Reading a Minibinder Interface One Mutation at a Time

The target in these notes is a bacterial SCP orthologue domain-containing protein from Actinomycetaceae; the chain shown may be one domain of it. The binder is a minibinder of 77 residues. Every structure here was modelled, and every verdict comes from predicted interface quality, not from a measured affinity.

Target sequence: MPGTIESHQAMPLLARAAAGETLEADQARTAARFALRELAQRHPGRSVEVRVPFAGAVQILPGPSHRRGTPPNVVEMAIGVFVDLCVGRSTWDEAVAAGEVSASGVRASLSGLVPLYGDAILARWR

Starting binder sequence: MTQKEQDELVKEVKAIIKKMSPKEKKELYDFAIEALKSEEADKLSEDEYALLVFILMELYGEFGNFEEVREFYDRRL

Predicted complex (target, then binder):
């Protein structure tokens, strides 16, 4: 887990996003980077790559890893989309249906992995 | 740069990369690597730095590896 200061920086931002606020770009990046690290910590592995342009990328989940050339399982989405998924403002299925995520590969899905933060946890940071 | 401007830039850069030949993609990849490794990288804005790393993220499957991209993100972002 990141240090205490990173948590104190990111969780208030995630709580504001959960409430429907559009964050400034640097704040959104901070929230997204923290959440990407959390996702990878909860689901270690290298079988699915999660890309959030301008924030970062992580590899998650056990199983066959990408080895060469084009990655076998990749999901990609904008910072705001990823943050919304992480705090439960949208579901994976809703984001896919809206055309907001790019998914390539049989296992390229965050279903069951998001949200990372429920109402009780987010309320502690409001 | 606003989130909306970042999203638009991502779309534009992806469209440009899609039209590139393999040689042009290799040149772009090498340029981004050299810019990020250079002494001048510390002078890049966070948006400029993140853009270069995004370019690496789009191209590493052909020319590099994921660990390199992760290291650049971890270094500064």
């Amino acid at each position: 887990m990141p240090g205490t200061i990173e948590s104190h920086q990111a969780m208030p931002l995630l709580a504001r996003a959960a409430a429907g606020e559009t964050l400034e770009a640097d704040q959104a990046r901070t929230a997204a980077r923290f959440a990407l690290r959390e996702l990878a910590q909860r689901h270690p592995g290298r079988s699915v790559e999660v890309r959030v342009p301008f924030a970062g990328a992580v590899q998650i989940l056990p199983g066959p890893s990408h080895r060469r050339g084009t990655p076998p399982n990749v999901v990609e989405m904008a910072i705001g989309v990823f943050v919304d998924l992480c705090v439960g403002r949208s579901t994976w299925d809703e984001a896919v249906a809206a055309g907001e995520v790019s998914a390539s590969g049989v296992r390229a899905s965050l279903s069951g992995l998001v949200p990372l933060y429920g109402d009780a946890i987010l309320a502690r940071w409001r | 740069m606003t989130q909306k401007e970042q999203d638009e830039l991502v779309k534009e850069v992806k469209a440009i990369i899609k039209k590139m030949s393999p040689k042009e993609k290799k040149e772009l990849y090498d340029f981004a690597i050299e810019a990020l490794k250079s002494e001048e990288a510390d002078k890049l804005s966070e948006d400029e730095y993140a853009l270069l790393v995004f370019i690496l993220m789009e191209l590493y499957g052909e020319f590099g590896n994921f660990e390199e991209v992760r290291e650049f993100y971890d270094r500064r972002l």

The starting design was a small helical protein, and its predicted contacts fell into three regions. In the first, helices 1 and 4 gripped a patch around the target's Pro53 and Phe54: the binder's Met1, Gln6, Val10, Ala50 and Leu51 all lay against the target's Phe54, and the binder's own Phe54 covered Pro53. In the second, the binder's Tyr60 and Phe66 met a strand region running from Glu49 to Gln59, while Gly61 joined its backbone to that of the target's Gly69. In the third, the end of the binder reached the target's Arg33. Salt bridges ringed these contacts: Lys14 with Glu76, Glu46 and Asp47 with Arg29, and Asp74 with Arg33.

Each candidate below changed the running best, meaning the best design up to that point, which at first was the starting design. After reading each mutation, pause and guess how it fared.

The first candidate carried Phe66Asn. Phe66 sat in a loop of the binder, its ring against the target's Glu49, Ala57, Val58 and Gln59. The modelled interface deteriorated, and the starting design remained the running best. Asn66 hydrogen-bonded to the backbone of the target's His66 and, through its own backbone, to Arg67, but all four earlier contacts were gone. A small polar side chain probably could not replace the broad nonpolar surface of the phenylalanine.

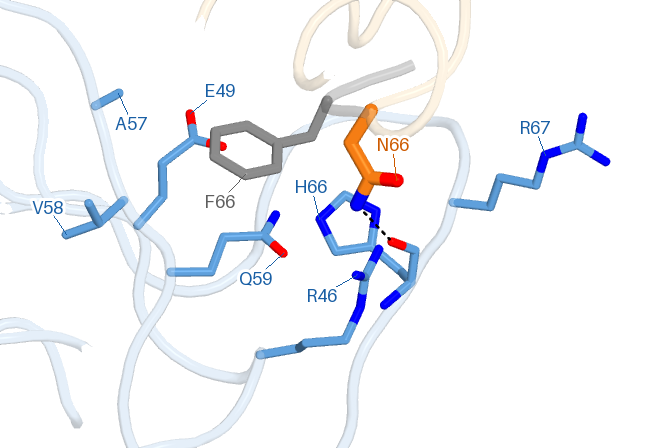
Close-up of Phe66Asn, with the old side chain in gray, the new one in orange and target residues including Glu49, Ala57, Val58, Gln59 and His66 in blue. The close-ups each come from a single predicted structure, whose polar contacts are dashed; a bond that most other predictions lack is treated as absent in the text.

Next came Val10Met, in helix 1. Val10 nestled against the target's Pro53 and Phe54. This candidate was predicted to bind much more weakly, so the running best did not change. Met10 still met Pro53 but no longer Phe54, and nearby Gln3 lost its hydrogen bond to the backbone of Leu23. The longer side chain may simply have fitted this spot less well than the compact valine.

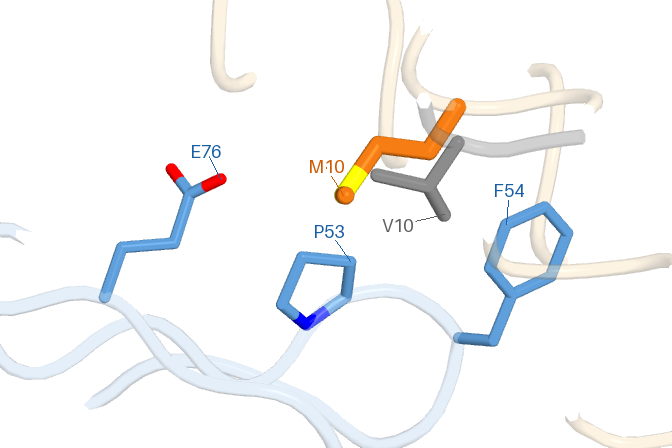
Close-up of Val10Met, with the target's Pro53, Phe54 and Glu76.

The third candidate had Asp42Glu in helix 3, where Asp42 made no steady contact with the target. The modelled interface was essentially unchanged, and the running best was kept. Glu42 made no steady contact either. Elsewhere Asp74 lost its salt bridge with Arg33, while Gln3 gained a hydrogen bond to the backbone of Gly80. Swapping one acid for another, away from the target, would be expected to matter little.

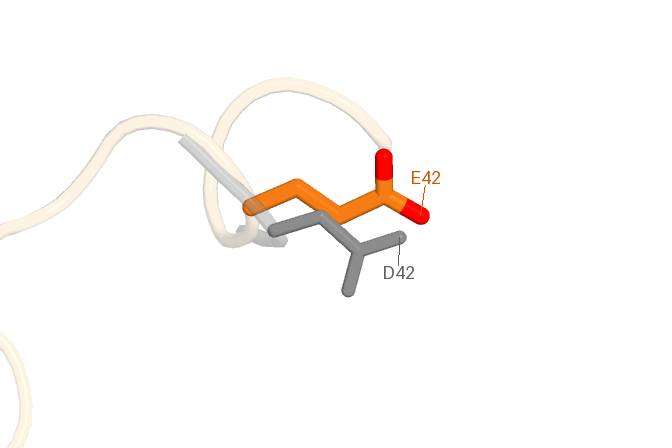
Close-up of Asp42Glu, where no target residue is close enough to be drawn.

Three mutations then arrived together: Phe66Leu, Tyr73Arg and Leu77Asp. Phe66 had its four strand contacts; Tyr73, in helix 5, lay over the target's Ala55 and Gly56; Leu77, at the binder's very end, touched Arg33 and hydrogen-bonded to it through its backbone. The candidate was predicted to bind more weakly and was set aside. Leu66 kept only Gln59. Arg73 hydrogen-bonded to Gln59 and to the backbone of Ala57, and Asp77 formed salt bridges with Arg33 and Arg37, yet Asp74 lost its own bridge to Arg33. The smaller, non-aromatic Leu66 may have cost some contact, but the three effects cannot be separated.

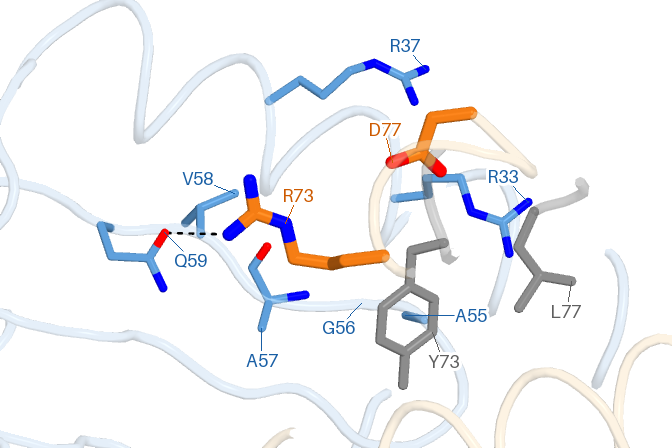
Close-up of Tyr73Arg and Leu77Asp, with target residues including Arg33, Arg37, Ala57 and Gln59.

Tyr60Gly followed, in helix 4. Tyr60 both hydrogen-bonded to the target's Glu49 and lay against it. Again the modelled interface deteriorated, leaving the running best in place. Gly60 made no steady contact at all. With no side chain, glycine could offer neither the ring nor the hydroxyl, which is the likely reason.

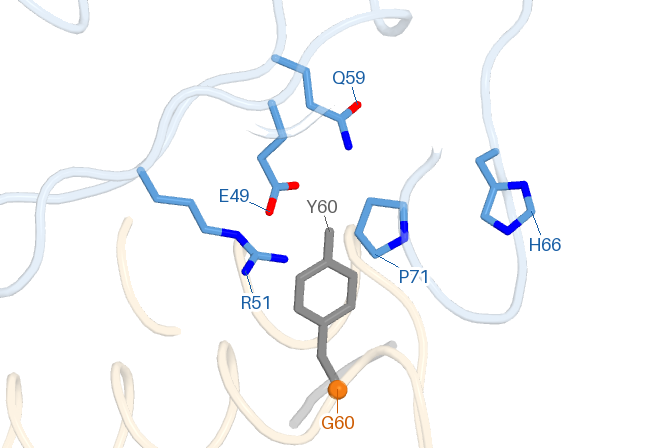
Close-up of Tyr60Gly, with target residues including Glu49, Arg51 and Pro71.

Another helix 4 position was next, with Ala50Tyr. Ala50 was a small contact on the target's Phe54. This candidate came out level with the running best, which was retained. Tyr50 reached both Phe54 and Arg29, while neighbouring Asp47 lost its salt bridge with Arg29. The extra aromatic surface and the lost charge pair may have offset one another.

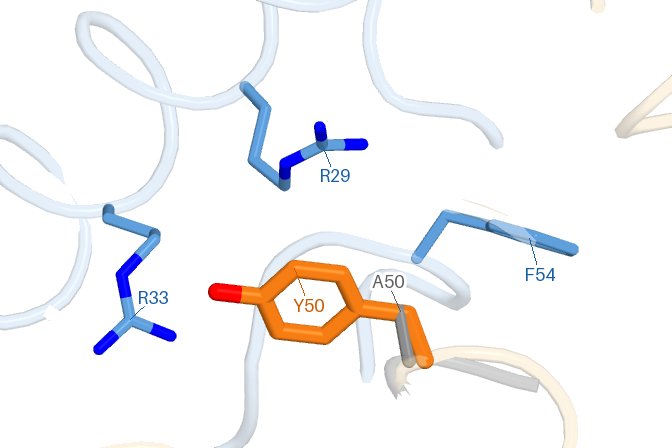
Close-up of Ala50Tyr, with the target's Arg29, Arg33 and Phe54.

The seventh candidate returned to the loop with Phe66His, replacing the ring that covered Glu49, Ala57, Val58 and Gln59. It was predicted to bind more weakly, and the starting design still led. The binder settled differently on the target: His66 now lay near the target's His66, Arg67 and Pro71, while Tyr73 lost Ala55 and Gly56 and Glu46 lost its bridge to Arg29. Histidine is aromatic but more polar than phenylalanine, so it was probably less suited to the nonpolar part of this surface.

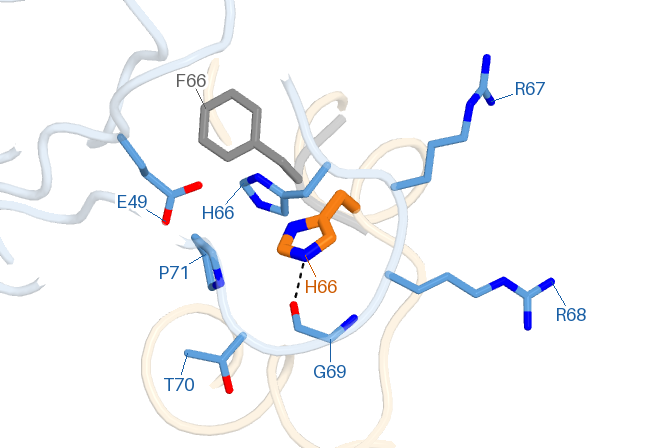
Close-up of Phe66His, with target residues including Glu49, His66, Arg67 and Pro71.

Another trio combined Leu9Met, Phe54Ala and Phe66Leu. Leu9, in helix 1, only grazed the target's Phe54; the binder's Phe54, in helix 4, covered Pro53; Phe66 held its usual four residues. The modelled interface deteriorated sharply, and nothing was carried forward. Met9 now rested on the target's Phe54, and Leu66 kept all four of the old contacts, but Ala54 touched nothing steadily. Alanine is far smaller than phenylalanine, so uncovering Pro53 may have contributed, though the trio does not prove it.

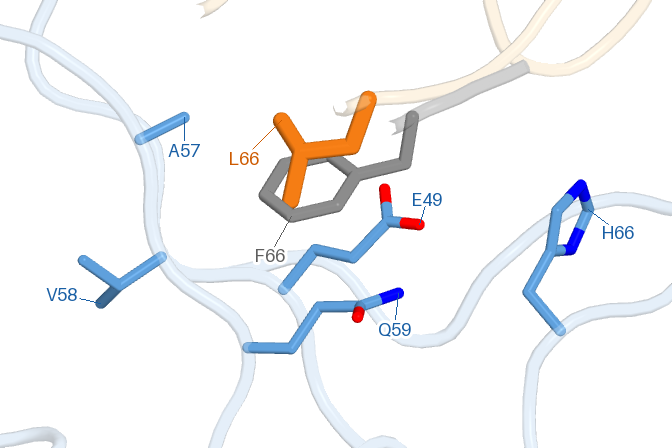
Close-up of Phe66Leu, with the target's Glu49, Ala57, Val58, Gln59 and His66.

Then came Gln6His, Glu58Gly and Leu77Ala. Gln6, in helix 1, lay against the target's Phe54; Glu58, in helix 4, sat uncomfortably near Glu76, a residue of the same charge; Leu77 touched Arg33 and bonded to it through its backbone. This candidate was predicted to bind far more weakly, and the running best stood. His6 kept its contact with Phe54, whereas Gly58 and Ala77 made only marginal ones, and Asp74 lost its bridge to Arg33. The two smaller side chains may have left too little surface against the target, but the blame cannot be divided.

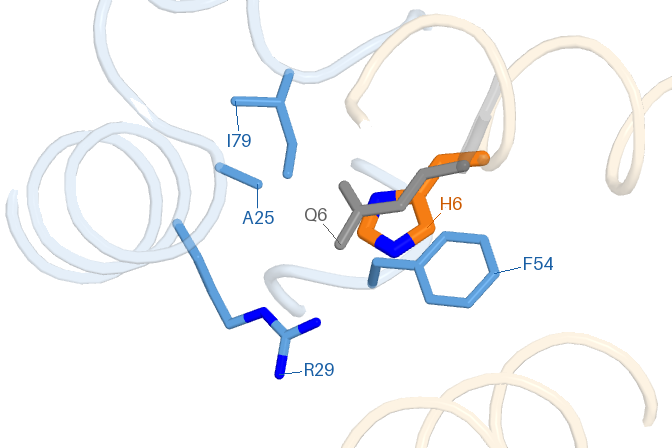
Close-up of Gln6His, with the target's Ala25, Arg29, Phe54 and Ile79.

The tenth candidate joined Lys14Ile, Glu46Trp and Ala50Val. Lys14, in helix 1, formed a salt bridge with Glu76; Glu46, in helix 4, formed one with Arg29; Ala50 lay on the target's Phe54. The modelled interface fell far below that of the running best, which was unchanged. The model could not place this binder with confidence, so its new contacts cannot be read, and no single mutation can be held responsible.

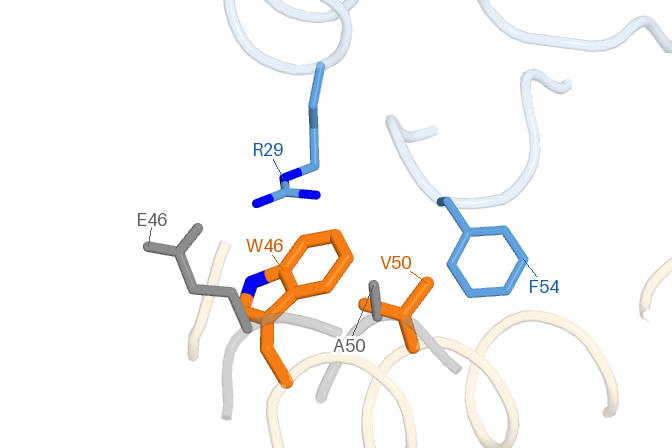
Close-up of Glu46Trp and Ala50Val, with the target's Arg29 and Phe54.

Gly61Pro changed a helix 4 residue whose backbone hydrogen-bonded to the backbone of the target's Gly69. The modelled interface improved, and this candidate became the running best, so later candidates carried Pro61. The new side chain lay against Gly69 and Pro71. Proline offers a nonpolar surface that glycine lacks, and this probably suited the target's loop.

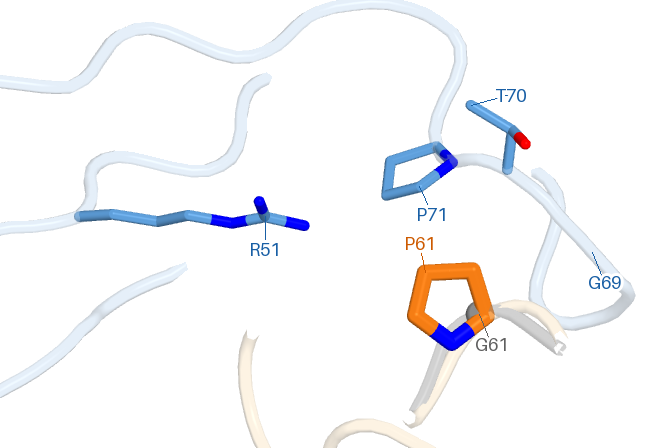
Close-up of Gly61Pro, with the target's Arg51, Gly69, Thr70 and Pro71.

On this new background came Thr2Phe, near the start of the binder, where Thr2 made only a glancing contact with the target's Ala25. The candidate was predicted to bind much more weakly, and the Pro61 design was kept. Phe2 touched Ala25 no more firmly than before, and Leu9 even gained a contact with the target's Phe54. The contacts do not explain so large a drop.

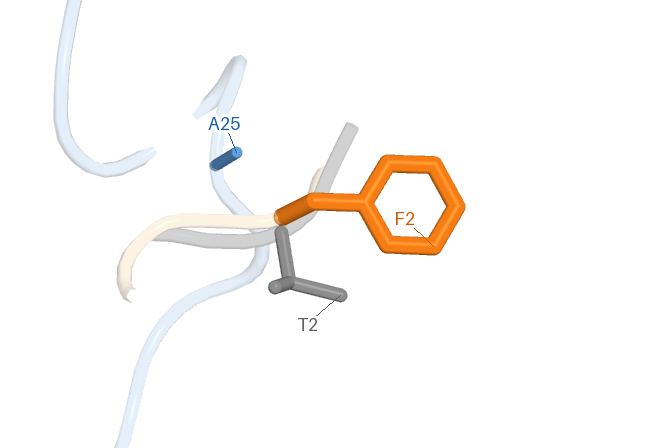
Close-up of Thr2Phe, with the target's Ala25.

Phe66Tyr was the gentlest change yet at this loop position, adding only a hydroxyl to the ring that covered Glu49, Ala57, Val58 and Gln59. Even so, the modelled interface deteriorated sharply, and the running best stayed put. Tyr66 kept Val58 and Gln59 and hydrogen-bonded to the backbone of Gln59, but lost Glu49 and Ala57. The added polar group may have disturbed a fit that relied on a plain ring.

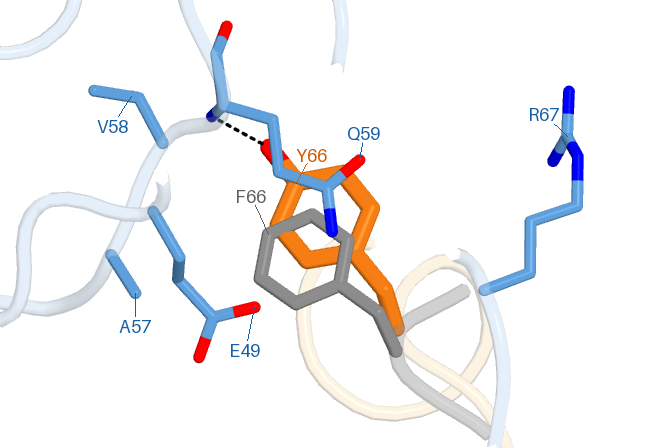
Close-up of Phe66Tyr, with the target's Glu49, Ala57, Val58, Gln59 and Arg67.

Leu9Lys put a charged side chain into helix 1, where Leu9 had only brushed the target's Phe54. No real change was predicted, and the running best was retained. Lys9 made no steady contact. Since leucine had contributed so little there, there was probably little to lose.

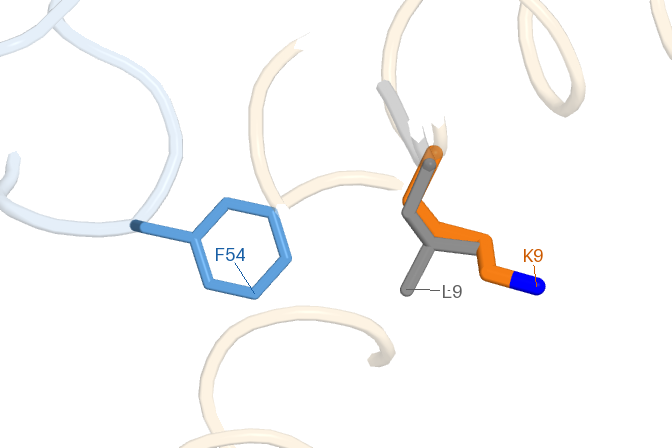
Close-up of Leu9Lys, with the target's Phe54.

Three mutations at the binder's end came next: Arg75Leu, Arg76Ser and Leu77Met. Arg75, in helix 5, barely met the target's Met1 and Pro2; Arg76 had no steady contact; Leu77 touched Arg33 and bonded to it through its backbone. The candidate was predicted to bind more weakly and was not adopted. Leu75 now lay on Arg33, Met77 on Arg37, and the backbone of Ser76 bonded to Thr4, but Pro61 lost Pro71. Removing two positive charges along with the other changes leaves no clear single cause.

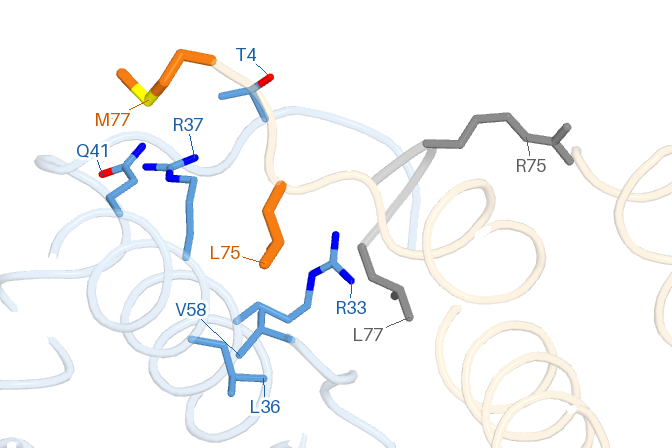
Close-up of Leu77Met and Arg75Leu, the old binder laid onto the new pose, with target residues including Thr4, Arg33 and Arg37.

Tyr60Met then tested the helix 4 residue that held Glu49 by hydrogen bond and side-chain contact. The modelled interface deteriorated, and the Pro61 design continued as the running best. Met60 only skimmed Glu49 and Arg51. Methionine has bulk but neither an aromatic ring nor a hydroxyl, so bulk alone was probably not enough.

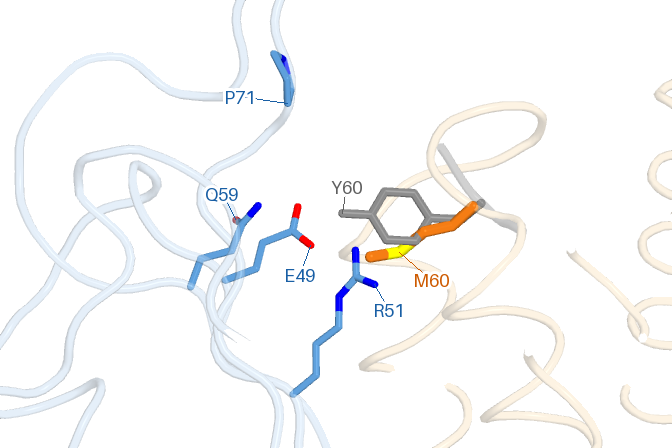
Close-up of Tyr60Met, with the target's Glu49, Arg51, Gln59 and Pro71.

The next candidate combined Asp7Thr, Met57Thr and Leu77Gln. Asp7, in helix 1, was marginally close to the target's Ala78; Met57, in helix 4, lay on Arg51; Leu77 held Arg33 as before. It was predicted to bind more tightly, and all three mutations joined the running best. Thr7 stayed near Ala78, Thr57 still touched Arg51, and Gln77 made only light contact with Glu6 and Arg33. The backbones of Tyr73 and Arg76 now hydrogen-bonded to Arg33. Polar Gln77 may sit well beside those charged residues, but the gain belongs to the set, not to any one member.

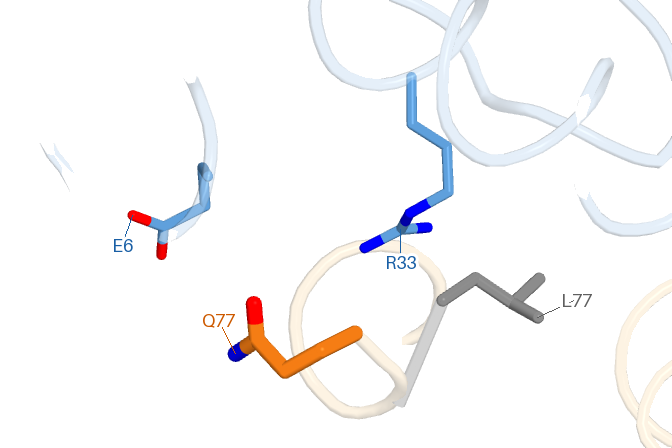
Close-up of Leu77Gln, the old binder laid onto the new pose, with the target's Glu6 and Arg33.

The last candidate had Glu46Asn, in helix 4, where Glu46 formed a salt bridge with Arg29. It was rated about equal to the running best, so Glu46 was kept. Asn46 lay only loosely near Asp26 and Arg29. The lost charge pair was perhaps worth little here because Asp47 could still pair with Arg29.

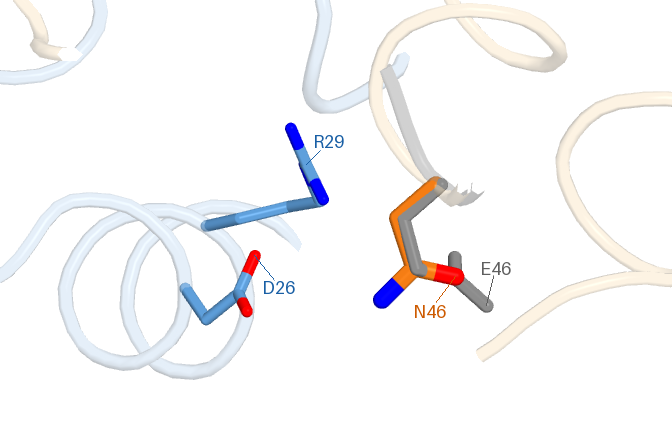
Close-up of Glu46Asn, with the target's Asp26 and Arg29.

The overall best was therefore the running best that carried Asp7Thr, Met57Thr, Gly61Pro and Leu77Gln. Its modelled interface was far better than that of the starting design, though whether it binds in reality is unknown.

Final binder sequence: MTQKEQTELVKEVKAIIKKMSPKEKKELYDFAIEALKSEEADKLSEDEYALLVFILTELYPEFGNFEEVREFYDRRQ

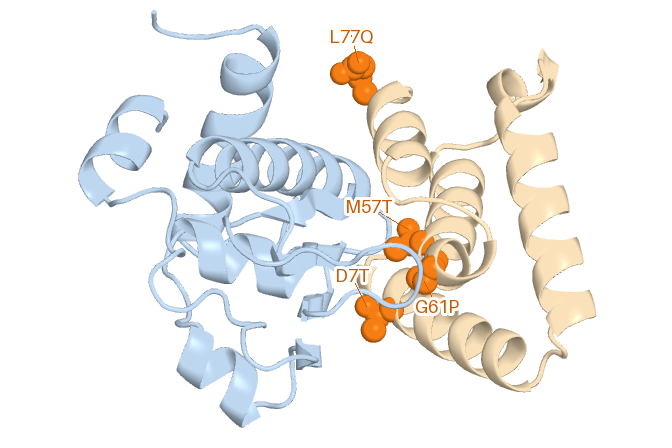
The whole final complex, with the target in pale blue, the binder in pale orange and the side chains that differ from the start as orange spheres.

What, then, do the predictions favor against this target? Above all, they favor a phenylalanine at binder position 66, over Glu49, Ala57, Val58 and Gln59. Asparagine, histidine and tyrosine each did worse there alone, and leucine appeared only in groups that did worse. Position 60 calls for tyrosine, which pairs ring and hydroxyl with Glu49; glycine and methionine both fell short. At position 10, compact valine is preferred to methionine against Pro53 and Phe54. At position 61, proline is favored over glycine beside Gly69 and Pro71.

Other positions are more forgiving. Position 9 accepted lysine, position 42 accepted glutamate, position 50 accepted tyrosine and position 46 accepted asparagine, all with little predicted change. A salt bridge visible in a model is thus not always one the interface depends on. The binder's Phe54 probably deserves to stay over Pro53, but its removal was tried only alongside other changes. Threonine at 7 and 57 and glutamine at 77 are favored as a set, with their separate shares unknown.

The predictions advise against polar or smaller replacements at position 66, against losing the tyrosine at 60, and against phenylalanine at position 2, even though the contacts give no reason for that last one. The general lesson is to protect the well-fitted nonpolar and aromatic contacts first, and to treat a new hydrogen bond as poor payment for losing them.